The target is a contact-dependent growth inhibition system immunity protein from Nocardiopsis tropica: MKSYNGKSQILPPPSETPYSHPAKTTRQSMETLEGNFNNLYRLFGSYLHQDWTIEGETLSKVFEQNNALHEICKGIKQEAKLLLEKGYDNQFLDDIFFGQWGAGYEPEADGLDDWHHVLREIVRYCERYTEVE

The starting binder is an antibody Fv: VH: EVQLVQSGPELKKPGASVKVSCKASGYTFTAYAINWVRQAPGQGLEWMGWIRVSRGTTTYADDFKGRFVFSLDTSVSTAYLQISSLKAEDTAVYYCERRGHAINWGQGTLVTVSS VL: DIQVTQSPSSLSASVGDRVTITCITSTDIFFSLNWYQQKPGKVPKLLISGASKLQPGVPSRFSGSGSGTDFTLTISSLQPEDVATYYCLQSFGPFRTFGQGTKVEIK

Predicted starting complex, target first:
Amino acid sequence: MKSYNGKSQILPPPSETPYSHPAKTTRQSMETLEGNFNNLYRLFGSYLHQDWTIEGETLSKVFEQNNALHEICKGIKQEAKLLLEKGYDNQFLDDIFFGQWGAGYEPEADGLDDWHHVLREIVRYCERYTEVE
Amino acid sequence: EVQLVQSGPELKKPGASVKVSCKASGYTFTAYAINWVRQAPGQGLEWMGWIRVSRGTTTYADDFKGRFVFSLDTSVSTAYLQISSLKAEDTAVYYCERRGHAINWGQGTLVTVSS
Amino acid sequence: DIQVTQSPSSLSASVGDRVTITCITSTDIFFSLNWYQQKPGKVPKLLISGASKLQPGVPSRFSGSGSGTDFTLTISSLQPEDVATYYCLQSFGPFRTFGQGTKVEIK
Repeated sequence: MKSYNGKSQILPPPSETPYSHPAKTTRQSMETLEGNFNNLYRLFGSYLHQDWTIEGETLSKVFEQNNALHEICKGIKQEAKLLLEKGYDNQFLDDIFFGQWGAGYEPEADGLDDWHHVLREIVRYCERYTEVE
Repeated sequence: EVQLVQSGPELKKPGASVKVSCKASGYTFTAYAINWVRQAPGQGLEWMGWIRVSRGTTTYADDFKGRFVFSLDTSVSTAYLQISSLKAEDTAVYYCERRGHAINWGQGTLVTVSS
Repeated sequence: DIQVTQSPSSLSASVGDRVTITCITSTDIFFSLNWYQQKPGKVPKLLISGASKLQPGVPSRFSGSGSGTDFTLTISSLQPEDVATYYCLQSFGPFRTFGQGTKVEIK
């Protein structure tokens, strides 16, 4: 299960669902993210959760105020870059982050246009705490 | 100051419906989710689900899919829990809860279902 | 979804005793566990978030530890006002699960 079989990329065994949002029944049965996204999953599920502002008033503050997050910033940065490279559309990422990972953070909270913009900001914030290529 | 004020107690017969309200004040209503939690008499807390106020999207715990519906009226900063086809086992205190910098619970609404 | 097992279901201890309450989750939830205190007739009060973050106004005798699947709430020196039922809450991902609760009493 180590290579890109989508299943391990639903990462930890969450309330997973595989697929694109328009086909929810299809999503239920088959869809997974290609690749390993454990650190992003932890970021969204543990810090950017439905009450995320308790962790920080902005995305930048979430990174600044949570030292445990700094320890995984190298992994977060690598995974965010990989997710950007895959080129998923915004609605698909919305379904993953909100639907599967339990995020409450929205791009609009920091005046950002979409999830790709958020992922680029995550990379930028992680650079402050790690060196990653 | 953040406040969640819930509607008063309800006495209902089996098969009826009830709508519990949760009026929020002291903060930007759309900035925080509202959770619903149930506690039957003498029992523990049960998480029922939540509603993302900004988007109106809902997540229900498995045991609460079906007869339980969360909704909003953002014009009056109010969240609602509607329970249809009431059963005796629905007798409980129902709490709304907002999370964020200040965790706040409504005072609870007792719903009693008996014949 | 994620199961949470809280133990013990009740305990009785003397004033000044160290009290520990545990929660075990069926899957890794990292640090996403909260602890609540509920006194009879009152709404629950959040004591600890993120496994170990003590909330403002909560006495320092309360502490939380653990990560992954095993979590502990400790009261270092039990006081009379700590008589309550304590709940853990797993808060990872889109679902939440309360532990069954631990009723704490003074001998």

Heavy and light chain residues carry the prefixes H: and L:, and target residues carry none. Numbering runs sequentially along each chain. All structures and binding effects here are computed, and none is measured.

The site combines helices and loops. The light chain meets the helical residues Y41, R42, G45 and S46, and also reaches E55, N66 and G102. The heavy chain covers the loop residues Q50 and D51, along with F98 and the acidic pair E106 and E108. Each step makes one or more swaps in the reference, the best design so far, and is compared with it.

The first step is L:F92->L, in CDR-L3, where the phenylalanine lies against Y41, G45 and S46. This swap probably makes no real difference to predicted binding, and the reference stays. Leucine still touches Y41 and G45, which suggests that a smaller hydrophobic side chain can do most of the ring's work.

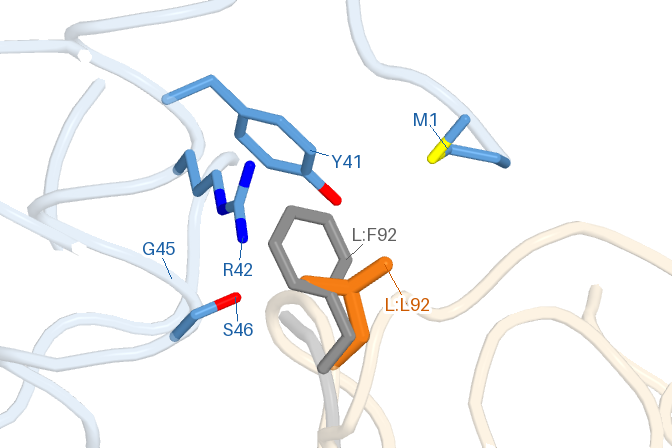
L:F92->L beside Y41, G45 and S46, with the old side chain gray, the new one orange and target residues blue. Throughout, dashed lines are the polar contacts of just the one model drawn; the text follows the consensus of the predictions, so the two can differ.

In CDR-L1, L:F30 rests against R42. When it comes to L:F30->G, modelled binding gets worse. Glycine has no lasting contact, and the binder shifts, bringing L:F95 against Y19. The ring probably helps seat this loop on the target.

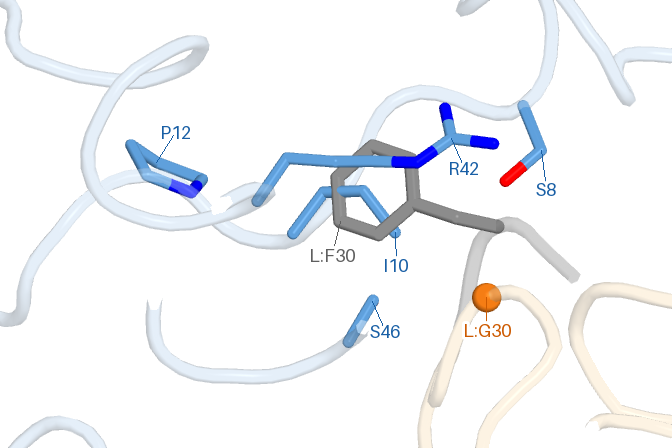
L:F30->G near R42 and S46.

L:S49 is a framework residue with no consistent target contact. If the binder undergoes L:S49->R, the complex is predicted to form far more readily, and this becomes the reference. Arginine lies along I54 and makes a salt bridge with E55. Its length and charge appear to recruit a surface that serine cannot hold, so positions outside the CDRs deserve attention too.

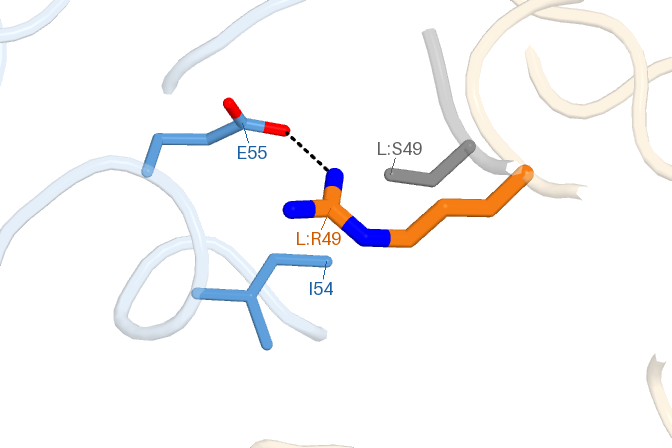
L:S49->R with I54 and E55.

Next comes H:S54->G + L:F30->L + L:F31->Y + L:S32->G. H:S54 hydrogen-bonds to E106 and L:S32 to S46, while L:F30 leans on R42 and L:F31 grazes it. Here the combination sharply lowers predicted binding. No reliable placement of the binder emerges. Removing both hydroxyls may contribute, but no single swap can be blamed.

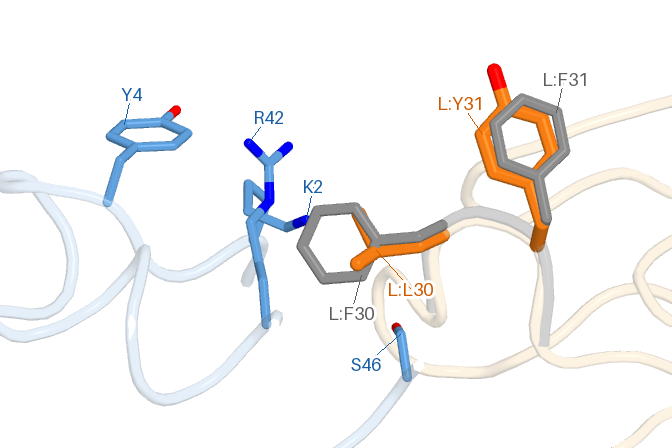
L:F30->L + L:F31->Y near R42 and S46.

H:N35->Q lengthens a CDR-H1 side chain that hydrogen-bonds to Q50. The swap is expected to impair binding greatly. Glutamine only brushes Q50, and as the binder moves, H:R55 leaves F98 and H:R52 loses its bond to the A103 backbone. The amide group is the same, so the extra length probably puts it out of register.

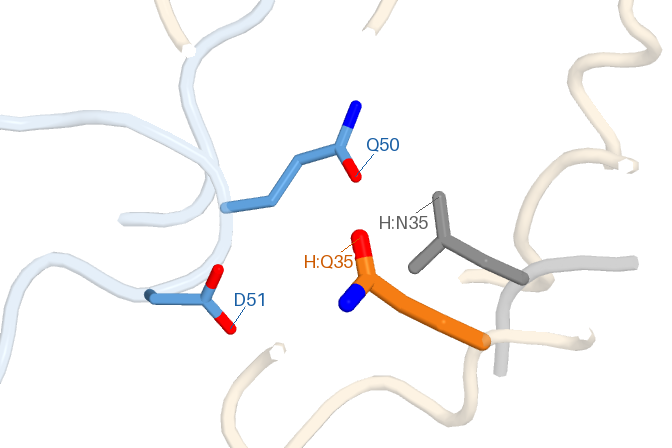
H:N35->Q with Q50 and D51.

In CDR-L2, L:K53 forms a salt bridge with E55. With L:K53->D, computed binding gets worse. Aspartate just skims N66, and the binder settles differently, with new heavy chain contacts to D51, T53 and E57. These apparently fail to repay the lost ion pair and a negative charge near E55.

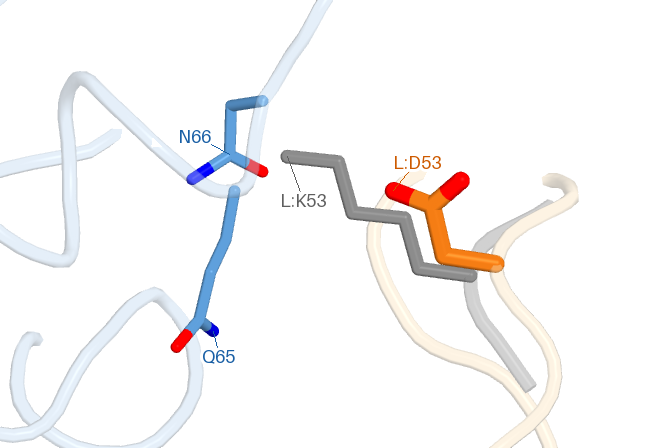
L:K53->D near Q65 and N66, with the old binder overlaid on the new pose.

H:R55, in CDR-H2, lies against F98 and E106 and pairs its charge with E106 and E108. After H:R55->T, the complex is predicted to form far less readily. Threonine holds no contact, and in the shifted pose H:R52 trades the A103 backbone for D94. A short, neutral side chain seems unable to serve this acidic patch.

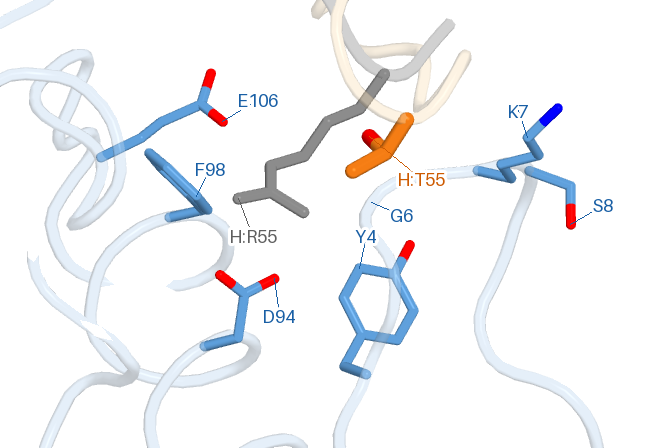
H:R55->T with D94, F98 and E106.

L:F30->Q puts a polar side chain in place of the ring beside R42. Here the swap lowers modelled binding steeply. Glutamine hydrogen-bonds to S46, but the binder moves, separating H:N35 from its Q50 bond and H:R55 from F98. As with glycine, losing the ring seems to unsettle the pose, although the contacts do not fully explain why glutamine costs more.

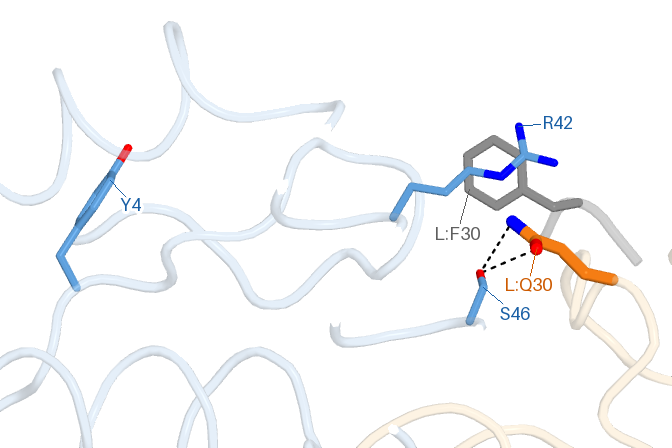
L:F30->Q with Y4, R42 and S46.

The next step is H:A33->L + H:R55->T + L:R49->S + L:S91->G. Beforehand, H:A33 grazes Q50, L:S91 grazes G45, H:R55 engages F98, E106 and E108, and L:R49 engages I54 and E55. The set is predicted to impair binding severely. The leucine meets Q50, the glycine brushes G45 and H49, and the serine keeps I54, but the threonine has no stable partner and the binder shifts. Losing the salt bridges of both arginines is a likely cause, in line with the single swaps.

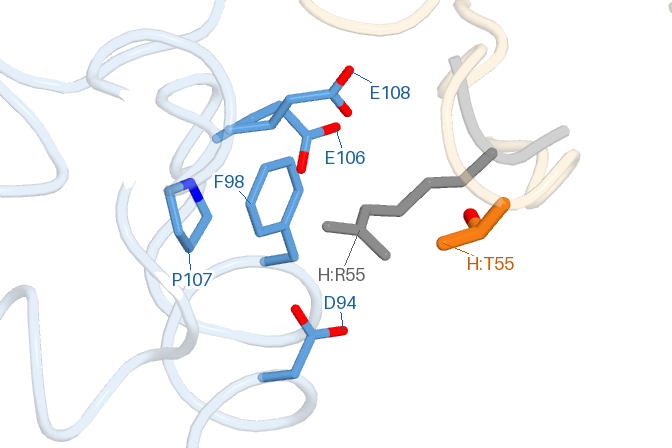
H:R55->T near F98, E106 and E108.

H:R55->Y offers an aromatic ring where arginine meets F98, E106 and E108. With this swap, predicted binding gets much worse. Tyrosine touches E106 and hydrogen-bonds to E108, but lacks the salt bridges and the F98 contact, and the pose moves. Taken with threonine, this suggests that bulk and a hydroxyl cannot replace a long, positive side chain.

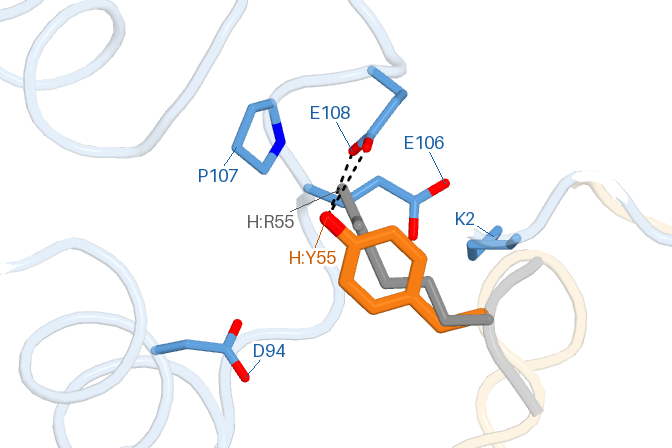
H:R55->Y near E106 and E108, with the old binder overlaid on the new pose.

L:S32, in CDR-L1, hydrogen-bonds to S46. If the binder undergoes L:S32->F, the complex is expected to form far less readily. The binder adopts a different pose, with the phenylalanine against H49. Probably the original arrangement has no room for a ring, which also cannot supply the hydrogen bond.

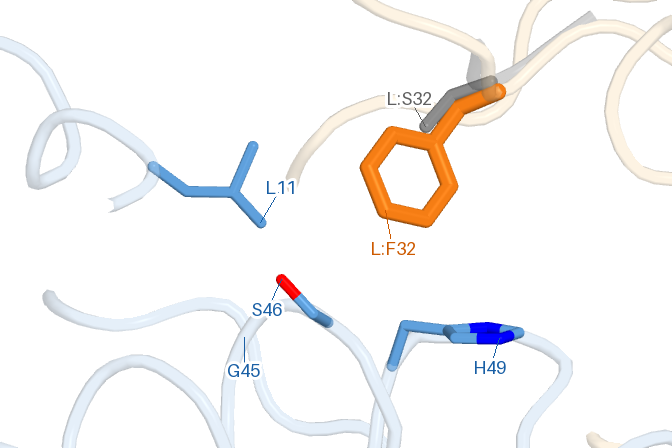
L:S32->F near S46 and H49, with the old binder overlaid on the new pose.

Now consider H:R55->K + H:R99->K + H:G100->Y + L:F92->R. H:R55 holds F98, E106 and E108, the H:R99 side chain and H:G100 backbone both bond to D51, and L:F92 covers Y41, R42, G45 and S46. Here the swaps greatly lower computed binding. The resulting pose is too uncertain to read contacts from, so the cause stays open, even though both lysines preserve charge.

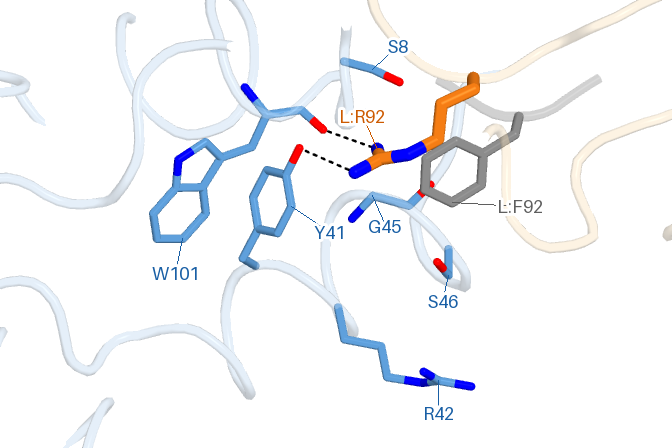
L:F92->R with Y41, R42, G45 and S46.

H:G100->E adds a side chain to a CDR-H3 residue whose backbone hydrogen-bonds to D51. The swap is predicted to improve binding, and it joins the reference. Glutamate lies against H49, in place of that backbone bond. The gain may come from covering more of the target loop, since the new side chain shows no salt bridge.

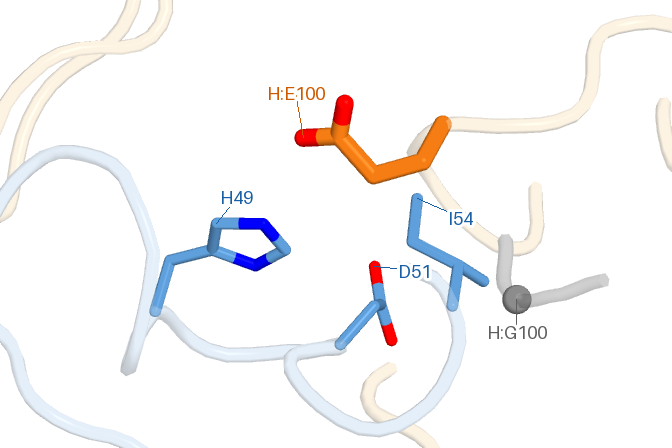
H:G100->E near H49, D51 and I54, with the old binder overlaid on the new pose.

The following step is H:A33->L + H:R55->Y + H:E100->G + L:K53->R. In the reference, the H:A33 backbone bonds to D51, H:R55 meets F98 and E106, H:E100 touches H49, and L:K53 bonds to E55 and N66. With this set, modelled binding gets worse. Leucine reaches Q50, tyrosine meets E106 and E108, glycine bonds to D51, and arginine keeps E55. The binder shifts, parting L:D28 from R42 and L:F30 from Y47 and A68. Earlier steps make the tyrosine and glycine plausible causes, though neither is isolated here.

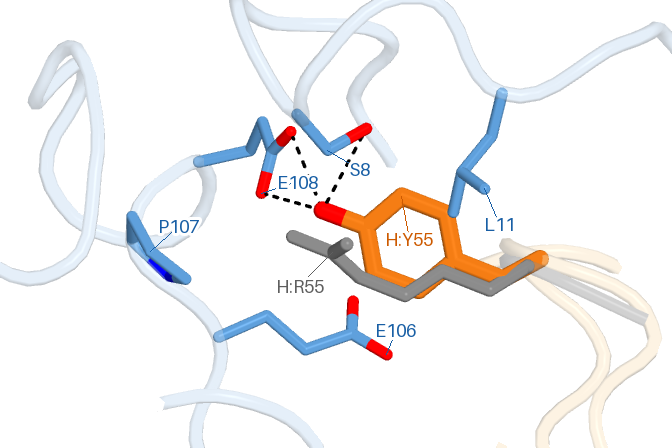
H:R55->Y near E106, P107 and E108, with the old binder overlaid on the new pose.

H:R99, in CDR-H3, makes a salt bridge with D51. After H:R99->E, the complex is predicted to form less readily. Glutamate makes only glancing contact with Q50 and D51, and the same CDR-L1 contacts fall away as the binder moves. Replacing attraction to D51 with repulsion probably hurts, at least with the surrounding residues unchanged.

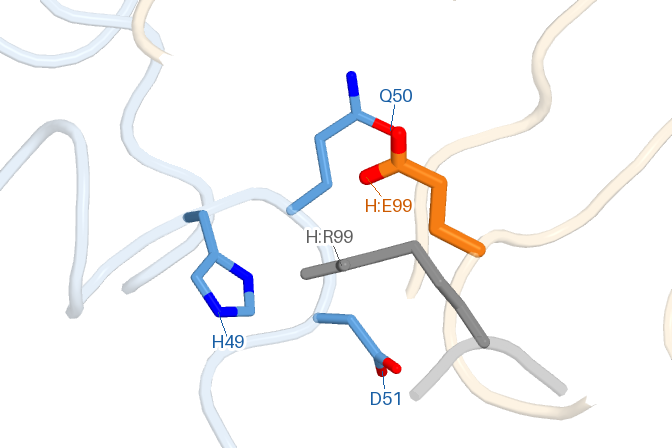
H:R99->E with H49, Q50 and D51.

Another step combines H:W50->N + H:R99->E + L:F92->L + L:P94->R. H:W50 rests on Q50, H:R99 pairs with D51, L:F92 covers Y41, R42, G45 and S46, and L:P94 touches W101 and G102. Here the combination raises predicted binding and becomes the reference. H:N50 has no lasting contact, H:E99 lies against Q50, L:L92 keeps Y41, G45 and S46, and L:R94 hydrogen-bonds to the Q100 backbone. In the shifted pose, H:R52 reaches Q50 and the F98 backbone, and H:R55 gains a salt bridge with D94. Alone, H:R99->E is unfavorable and L:F92->L is neutral in the starting design, so the gain probably depends on the other swaps or on the rearrangement they all produce together.

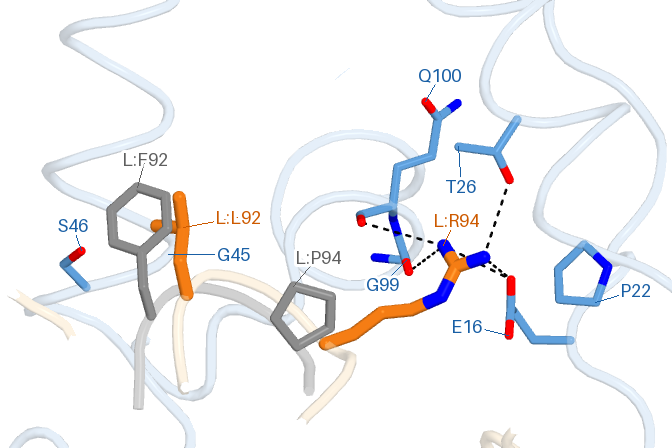
L:P94->R + L:F92->L with G45, S46, G99 and Q100.

This design is the best overall, with a confidently modelled interface and far better predicted binding than the start. It carries H:W50->N + H:R99->E + H:G100->E + L:S49->R + L:F92->L + L:P94->R.

Its sequence is: VH: EVQLVQSGPELKKPGASVKVSCKASGYTFTAYAINWVRQAPGQGLEWMGNIRVSRGTTTYADDFKGRFVFSLDTSVSTAYLQISSLKAEDTAVYYCEREEHAINWGQGTLVTVSS VL: DIQVTQSPSSLSASVGDRVTITCITSTDIFFSLNWYQQKPGKVPKLLIRGASKLQPGVPSRFSGSGSGTDFTLTISSLQPEDVATYYCLQSLGRFRTFGQGTKVEIK

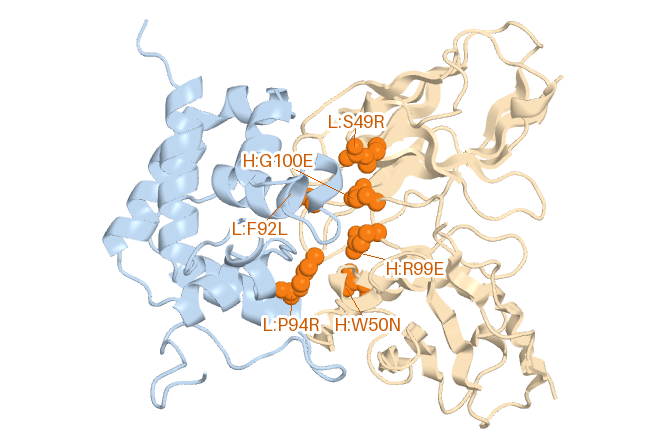
The whole final complex, with the target pale blue, the binder pale orange and side chains that differ from the start as orange spheres.

Against this target, the predictions favor long, positive side chains at two acidic patches. L:R49 and L:K53 converge on E55, with the arginine also covering I54, while H:R55 pairs with D94 and E106 and joins H:R52 against F98. Around R42 and S46, they favor an aromatic L:F30, which also reaches Y47, A68 and I72, a small hydrogen-bonding L:S32, and either leucine or phenylalanine at L:92. L:D28 adds a salt bridge to R42.

The loop from H49 to D51 is held largely by CDR-H3. Glutamate is preferred to glycine at H:100, and H:R98 and H:H101 supply polar partners for D51. Glutamate at H:99 is supported only with its accompanying swaps. The predictions argue against replacing H:R55 with a neutral residue, making L:K53 acidic, removing the L:F30 ring, putting bulk at L:S32 or lengthening H:N35.